The binder covers a stretch of β-strand surface, and the loops around it, on a peptidase domain-containing protein from Cyanophyceae. It is a 67-residue minibinder whose second strand pairs with a target strand, with two helices adding contacts nearby.

Target sequence: MKTLRPLTIVPLGLAISLLLNEASFAKPPITEIKNPLQIDPIILTGMSGGTVNTDCGYISTTPSQVIEMTDSVPYLQLRVESEGQATLLIDGPGGRFCVLSNDDLKSKPKLSGYWTKGKYSVYVGELSKQNYNYTLSISQQQQK

Starting binder: QVRLGEFPYVYFDPDTETLIFGEGDPGSGLPADIEARVRRYYAEHPEEMRRRFARALERFRARRAAA

All structures and binding effects here are computed, and only experiments could confirm them. Each variant is made from, and compared with, the best design so far, called the incumbent. Residues belong to the binder unless marked as the target's.

## Variant 1

Problem: What does G22A, in strand 2, do?

Solution: It ranks about level with the incumbent and is not kept. G22 only grazes target R96 and F97. Alanine's methyl group rests against target F97, but this small contact brings no predicted advantage.

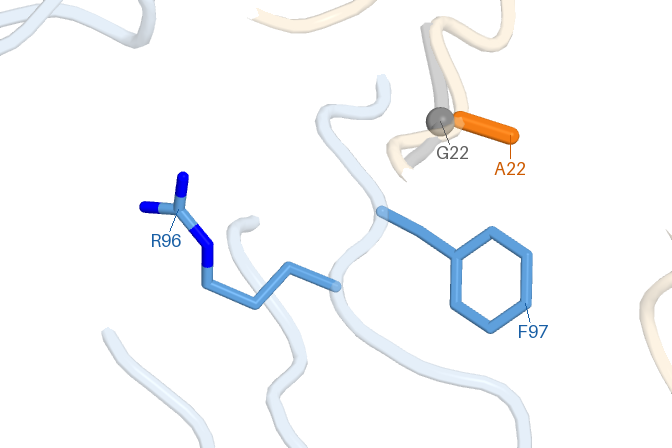
G22A beside target R96 and F97, with the old residue gray, the new one orange and the target blue. Dashes in these pictures mark polar contacts in a single prediction; the discussion ignores those that don't recur across predictions.

## Variant 2

Problem: How does E17Q+L30R, in strand 2 and helix 1, fare?

Solution: It ranks far lower. L30 nestles against target L111, G113, Y114 and W115 and shares a backbone hydrogen bond with that tyrosine, whereas arginine contacts only target F97. Q17 also loses the backbone pairing with target N102. A charge probably suits the hydrophobic patch poorly, though neither substitution is tested alone.

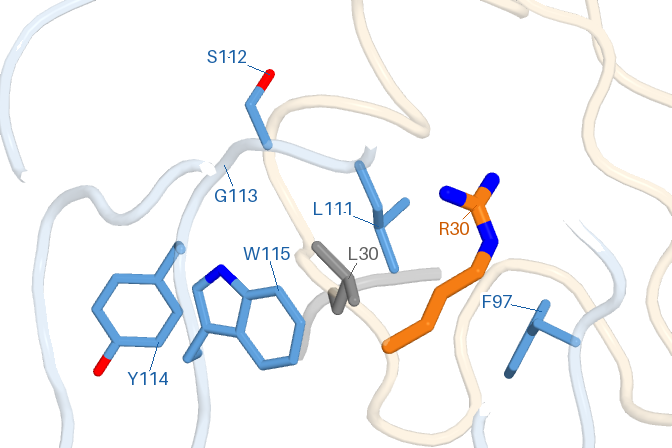
L30R with target F97, L111, Y114 and W115.

## Variant 3

Problem: What follows from E23S+P31M, in strand 2 and helix 1?

Solution: The pair ranks higher and becomes the incumbent. S23 keeps the backbone pairing with target R96 but gives up glutamate's packing and salt bridge there. M31, like proline, lies against target F97, and R64 gains a salt bridge to target D55. Flexible methionine may fit the ring or the helix better, but the credit belongs to the pair.

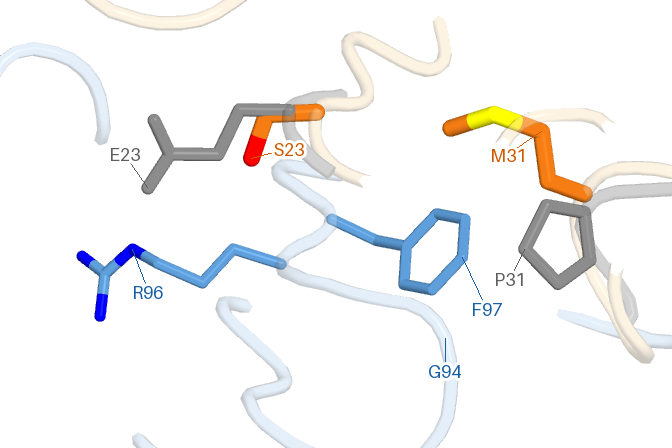
E23S+P31M with target G94, R96 and F97.

## Variant 4

Problem: Where does R37T, in helix 1, rank?

Solution: It ranks lower. R37 hydrogen-bonds to the backbone of target S112, while threonine, probably too short, makes no lasting target contact. D25 also loses its backbone bond to target G94.

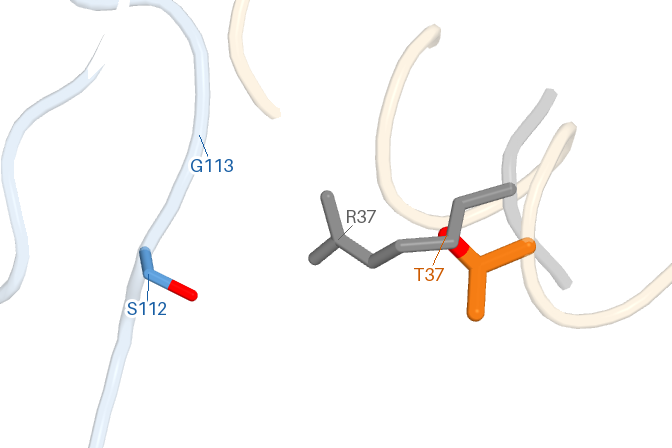
R37T with target S112 and G113.

## Variant 5

Problem: What is the effect of L19K, in strand 2?

Solution: The variant ranks far lower. The backbone pairing with target L100 survives, but L4 and E6 lose contacts with target D55, and F12 with target N102. These scattered losses suggest that a nonpolar side chain here helps hold the binder in shape.

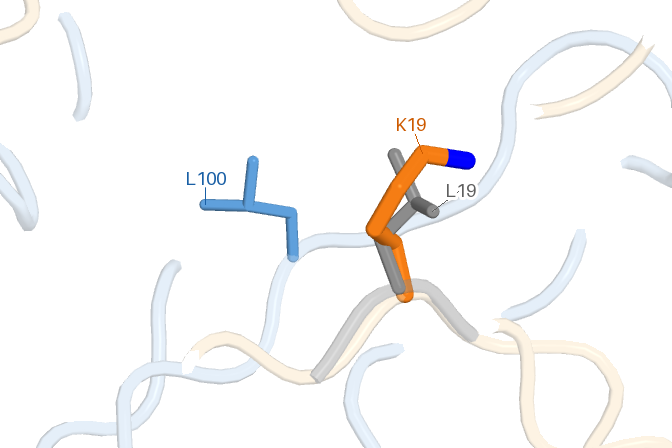
L19K with target L100.

## Variant 6

Problem: How does the loop substitution E6W compare?

Solution: It ranks lower than the incumbent. E6, although close to the like charge of target D55, makes a backbone hydrogen bond with it and a salt bridge with target R96. Tryptophan leans on target T54 and R96 but makes neither bond, and R64 loses its salt bridge to target D55. Packing seems a poor exchange for these polar links.

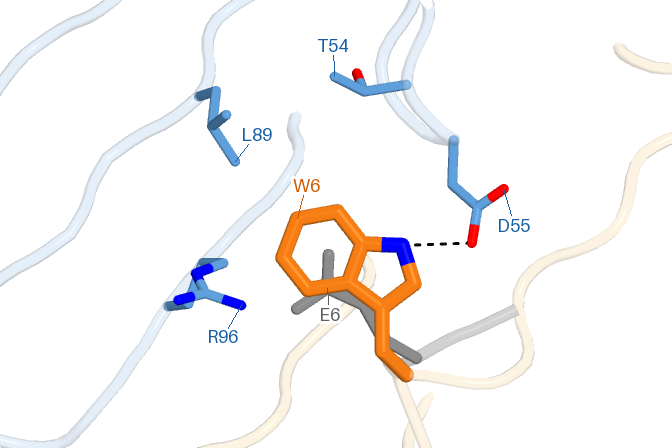
E6W with target T54, D55, L89 and R96.

## Variant 7

Problem: What happens with F60E, in helix 2?

Solution: This one ranks lower. Both side chains touch target L100, but a carboxylate is presumably a poorer partner for leucine than an aromatic ring. The backbone pairing of E17 with target N102 also disappears.

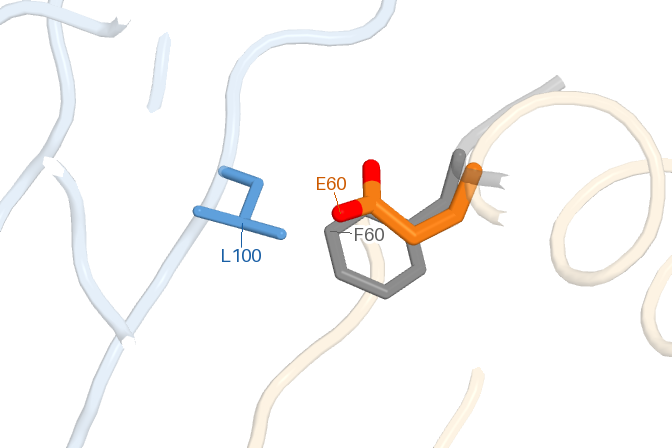
F60E with target L100.

## Variant 8

Problem: How does R52L, in helix 2, fare?

Solution: It ranks higher and is carried forward with E23S+P31M. R52 has no stable target contact, and leucine only brushes target L105. E17, however, now lies against target L105 and hydrogen-bonds to target S107, while its bond to target N102 rearranges. The benefit may be indirect, through a better fit around this target loop.

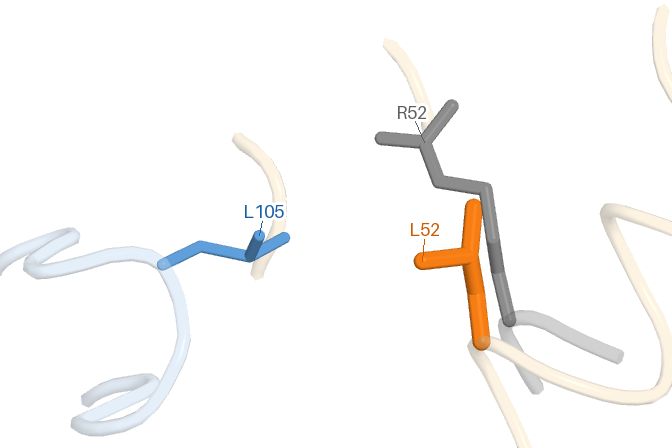
R52L with target L105.

## Variant 9

Problem: What does D33N+A67L, in helix 1 and at the C-terminus, do?

Solution: The ranking hardly moves, so the incumbent stays. N33 preserves the packing against target G113 and Y114 and the hydrogen bond to the latter's backbone, suggesting that the charge is dispensable. L67 meets target L127 and S128 just as alanine does.

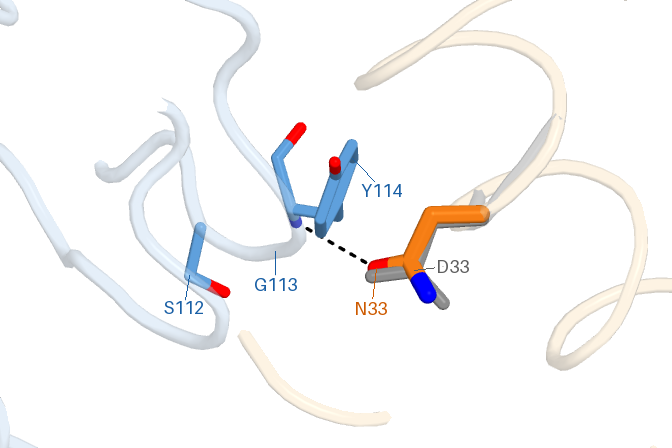
D33N with target S112, G113 and Y114.

## Variant 10

Problem: Where does F21L+G29P, in strand 2 and helix 1, rank?

Solution: It roughly ties and is set aside. L21 retains the backbone pairing with target C98 and the contact with target L100, and also packs against that cysteine. P29 settles against target Y114, which glycine scarcely reaches, but L30 loses its packing there. Gains and losses may cancel.

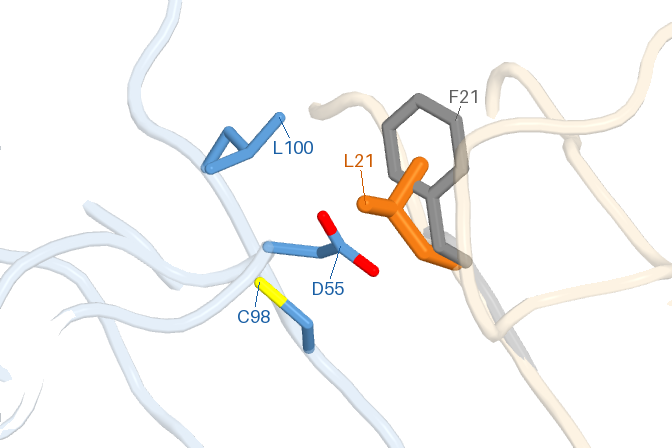
F21L with target D55, C98 and L100.

## Variant 11

Problem: What about F21L+D33S, in the same strand and helix?

Solution: It ranks about the same, leaving the incumbent in place. L21 behaves as before. S33 no longer packs against target Y114 but still bonds to its backbone and touches target G113. Aspartate, asparagine and serine all maintain that bond, so a small polar residue seems sufficient.

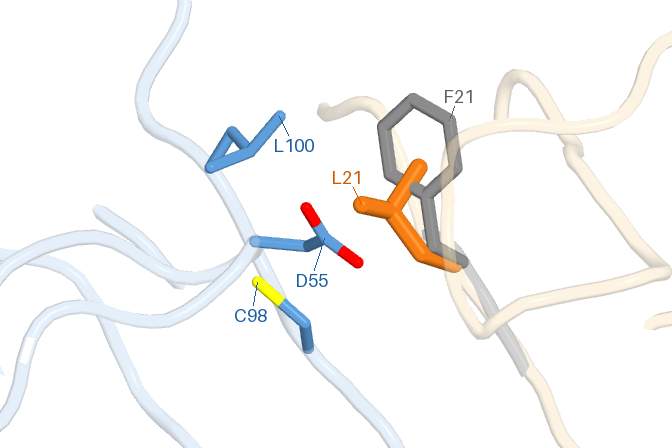
F21L beside target D55, C98 and L100.

## Variant 12

Problem: How does G29P+R63A, with one substitution in each helix, compare?

Solution: It ranks about level and is not adopted. R63 packs against target Q85, D103 and L127, hydrogen-bonds to target S101 and forms a salt bridge with target D103. Alanine surrenders nearly all of this. Compensation may come from P29 meeting target Y114 and R59 gaining a salt bridge to target D104, but the contacts do not clearly explain the tie.

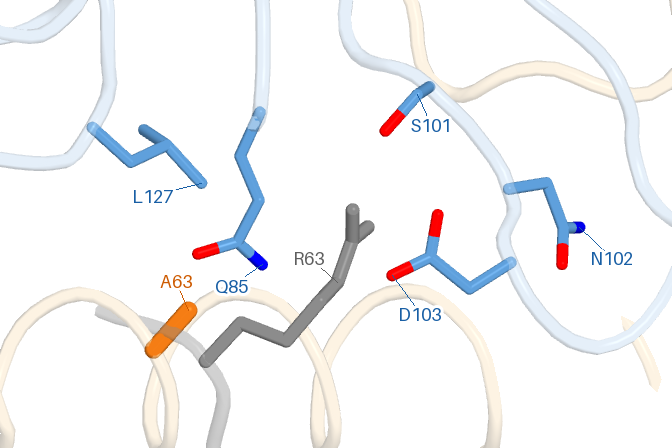
R63A with target Q85, S101, D103 and L127.

## Variant 13

Problem: What follows from L4M+R64H, in the N-terminal loop and helix 2?

Solution: The pair ranks lower. M4 extends leucine's contact with target D55 to target C56 and C98 and adds a backbone hydrogen bond. Position 64 stays marginal to the interface. R63 loses its bonds to target S101, but that loss is tolerated in variant 12, so the contacts leave the drop unexplained.

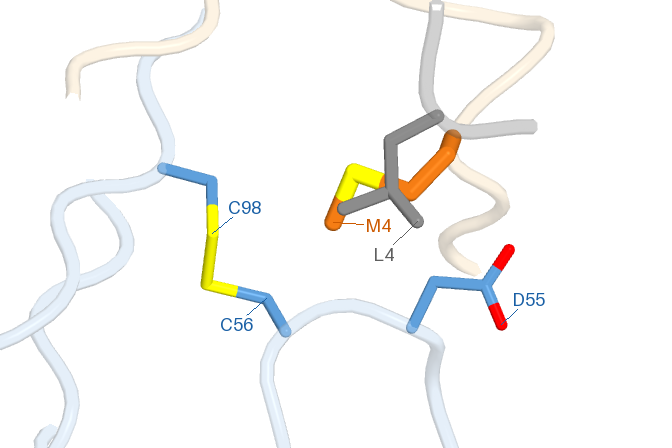
L4M with target D55, C56 and C98.

## Variant 14

Problem: What happens with L19Q+S28E, in strand 2 and the following loop?

Solution: It ranks far lower. Q19 keeps the backbone pairing with target L100, but its packing shifts from that leucine to target N102. E28 loses serine's faint contact with target G94. The result echoes L19K and points to polarity at position 19, although S28E may contribute.

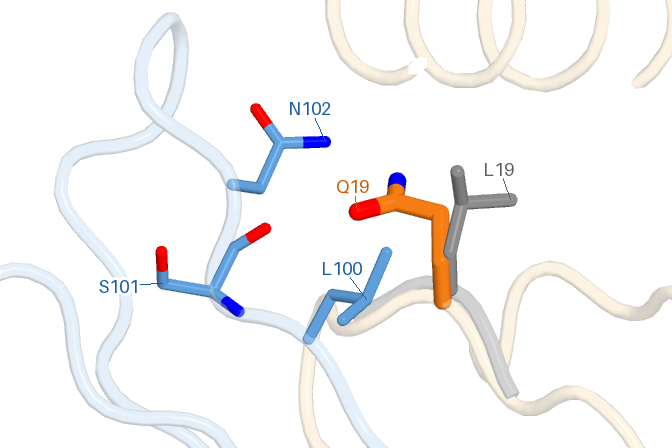
L19Q with target L100, S101 and N102.

## Variant 15

Problem: What is the effect of I20W, in strand 2?

Solution: This substitution ranks far lower. Tryptophan touches target V99 and L111 as isoleucine does, but E17 loses its packing with target L105 and R55 its salt bridge with target D104. The bulky ring may push the neighboring interface out of position.

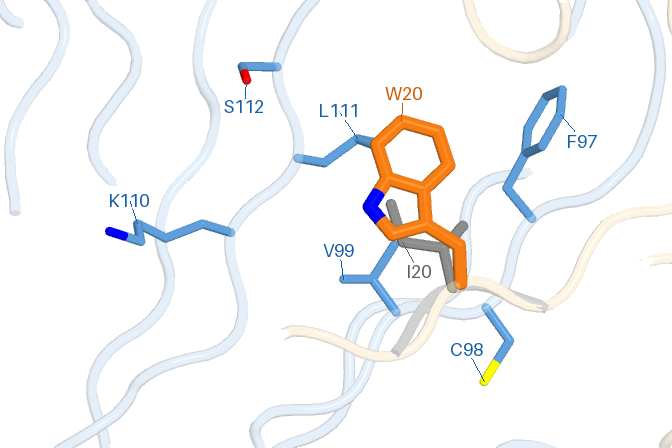
I20W with target F97, V99 and L111.

## Variant 16

Problem: How does the loop substitution E6R fare?

Solution: Its rank is essentially unchanged, and the incumbent remains. Arginine swaps glutamate's partners, forming a salt bridge with target D55 and a backbone hydrogen bond with target R96. Taken with E6W, this suggests that either charge serves because the target offers both.

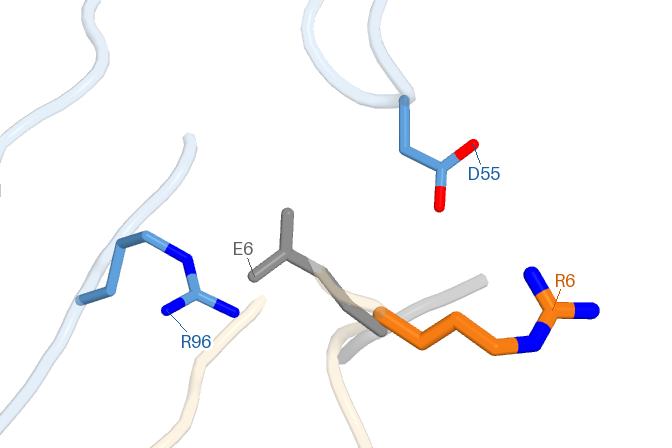
E6R with target D55 and R96.

## The design and its interface

The best design overall carries E23S+P31M+R52L. It ranks far higher than the start, and its interface is predicted with confidence.

Final binder: QVRLGEFPYVYFDPDTETLIFGSGDPGSGLMADIEARVRRYYAEHPEEMRRLFARALERFRARRAAA

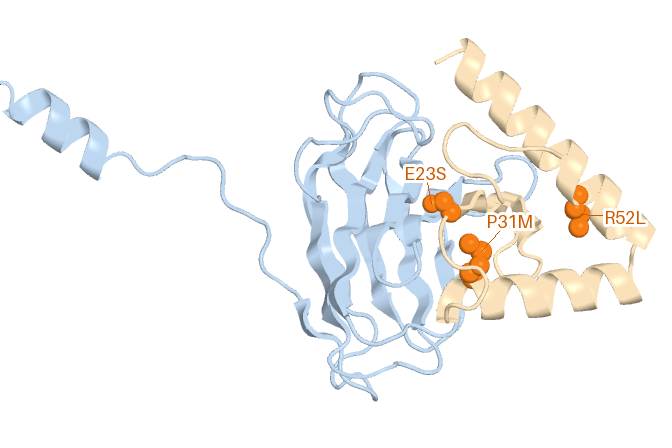
The final complex, with the target pale blue, the binder pale orange and the side chains that differ from the start as orange spheres.

The predictions favor a binder strand whose positions 19, 21 and 23 pair with the backbone of target L100, C98 and R96. Around it they favor nonpolar side chains: L19 and F60 on target L100, I20 on target V99 and L111, and L30 in the patch around target Y114 and W115. They also prefer M31 on target F97, tested only together with S23, and leucine at 52 near target L105.

Among polar positions, the models favor arginine at 37 to reach the backbone of target S112, a small hydrogen-bonding residue at 33, and either charge at 6. They argue against tryptophan at 6 or 20, a short side chain at 37, and charged or polar replacements at 19, 60 and probably 30.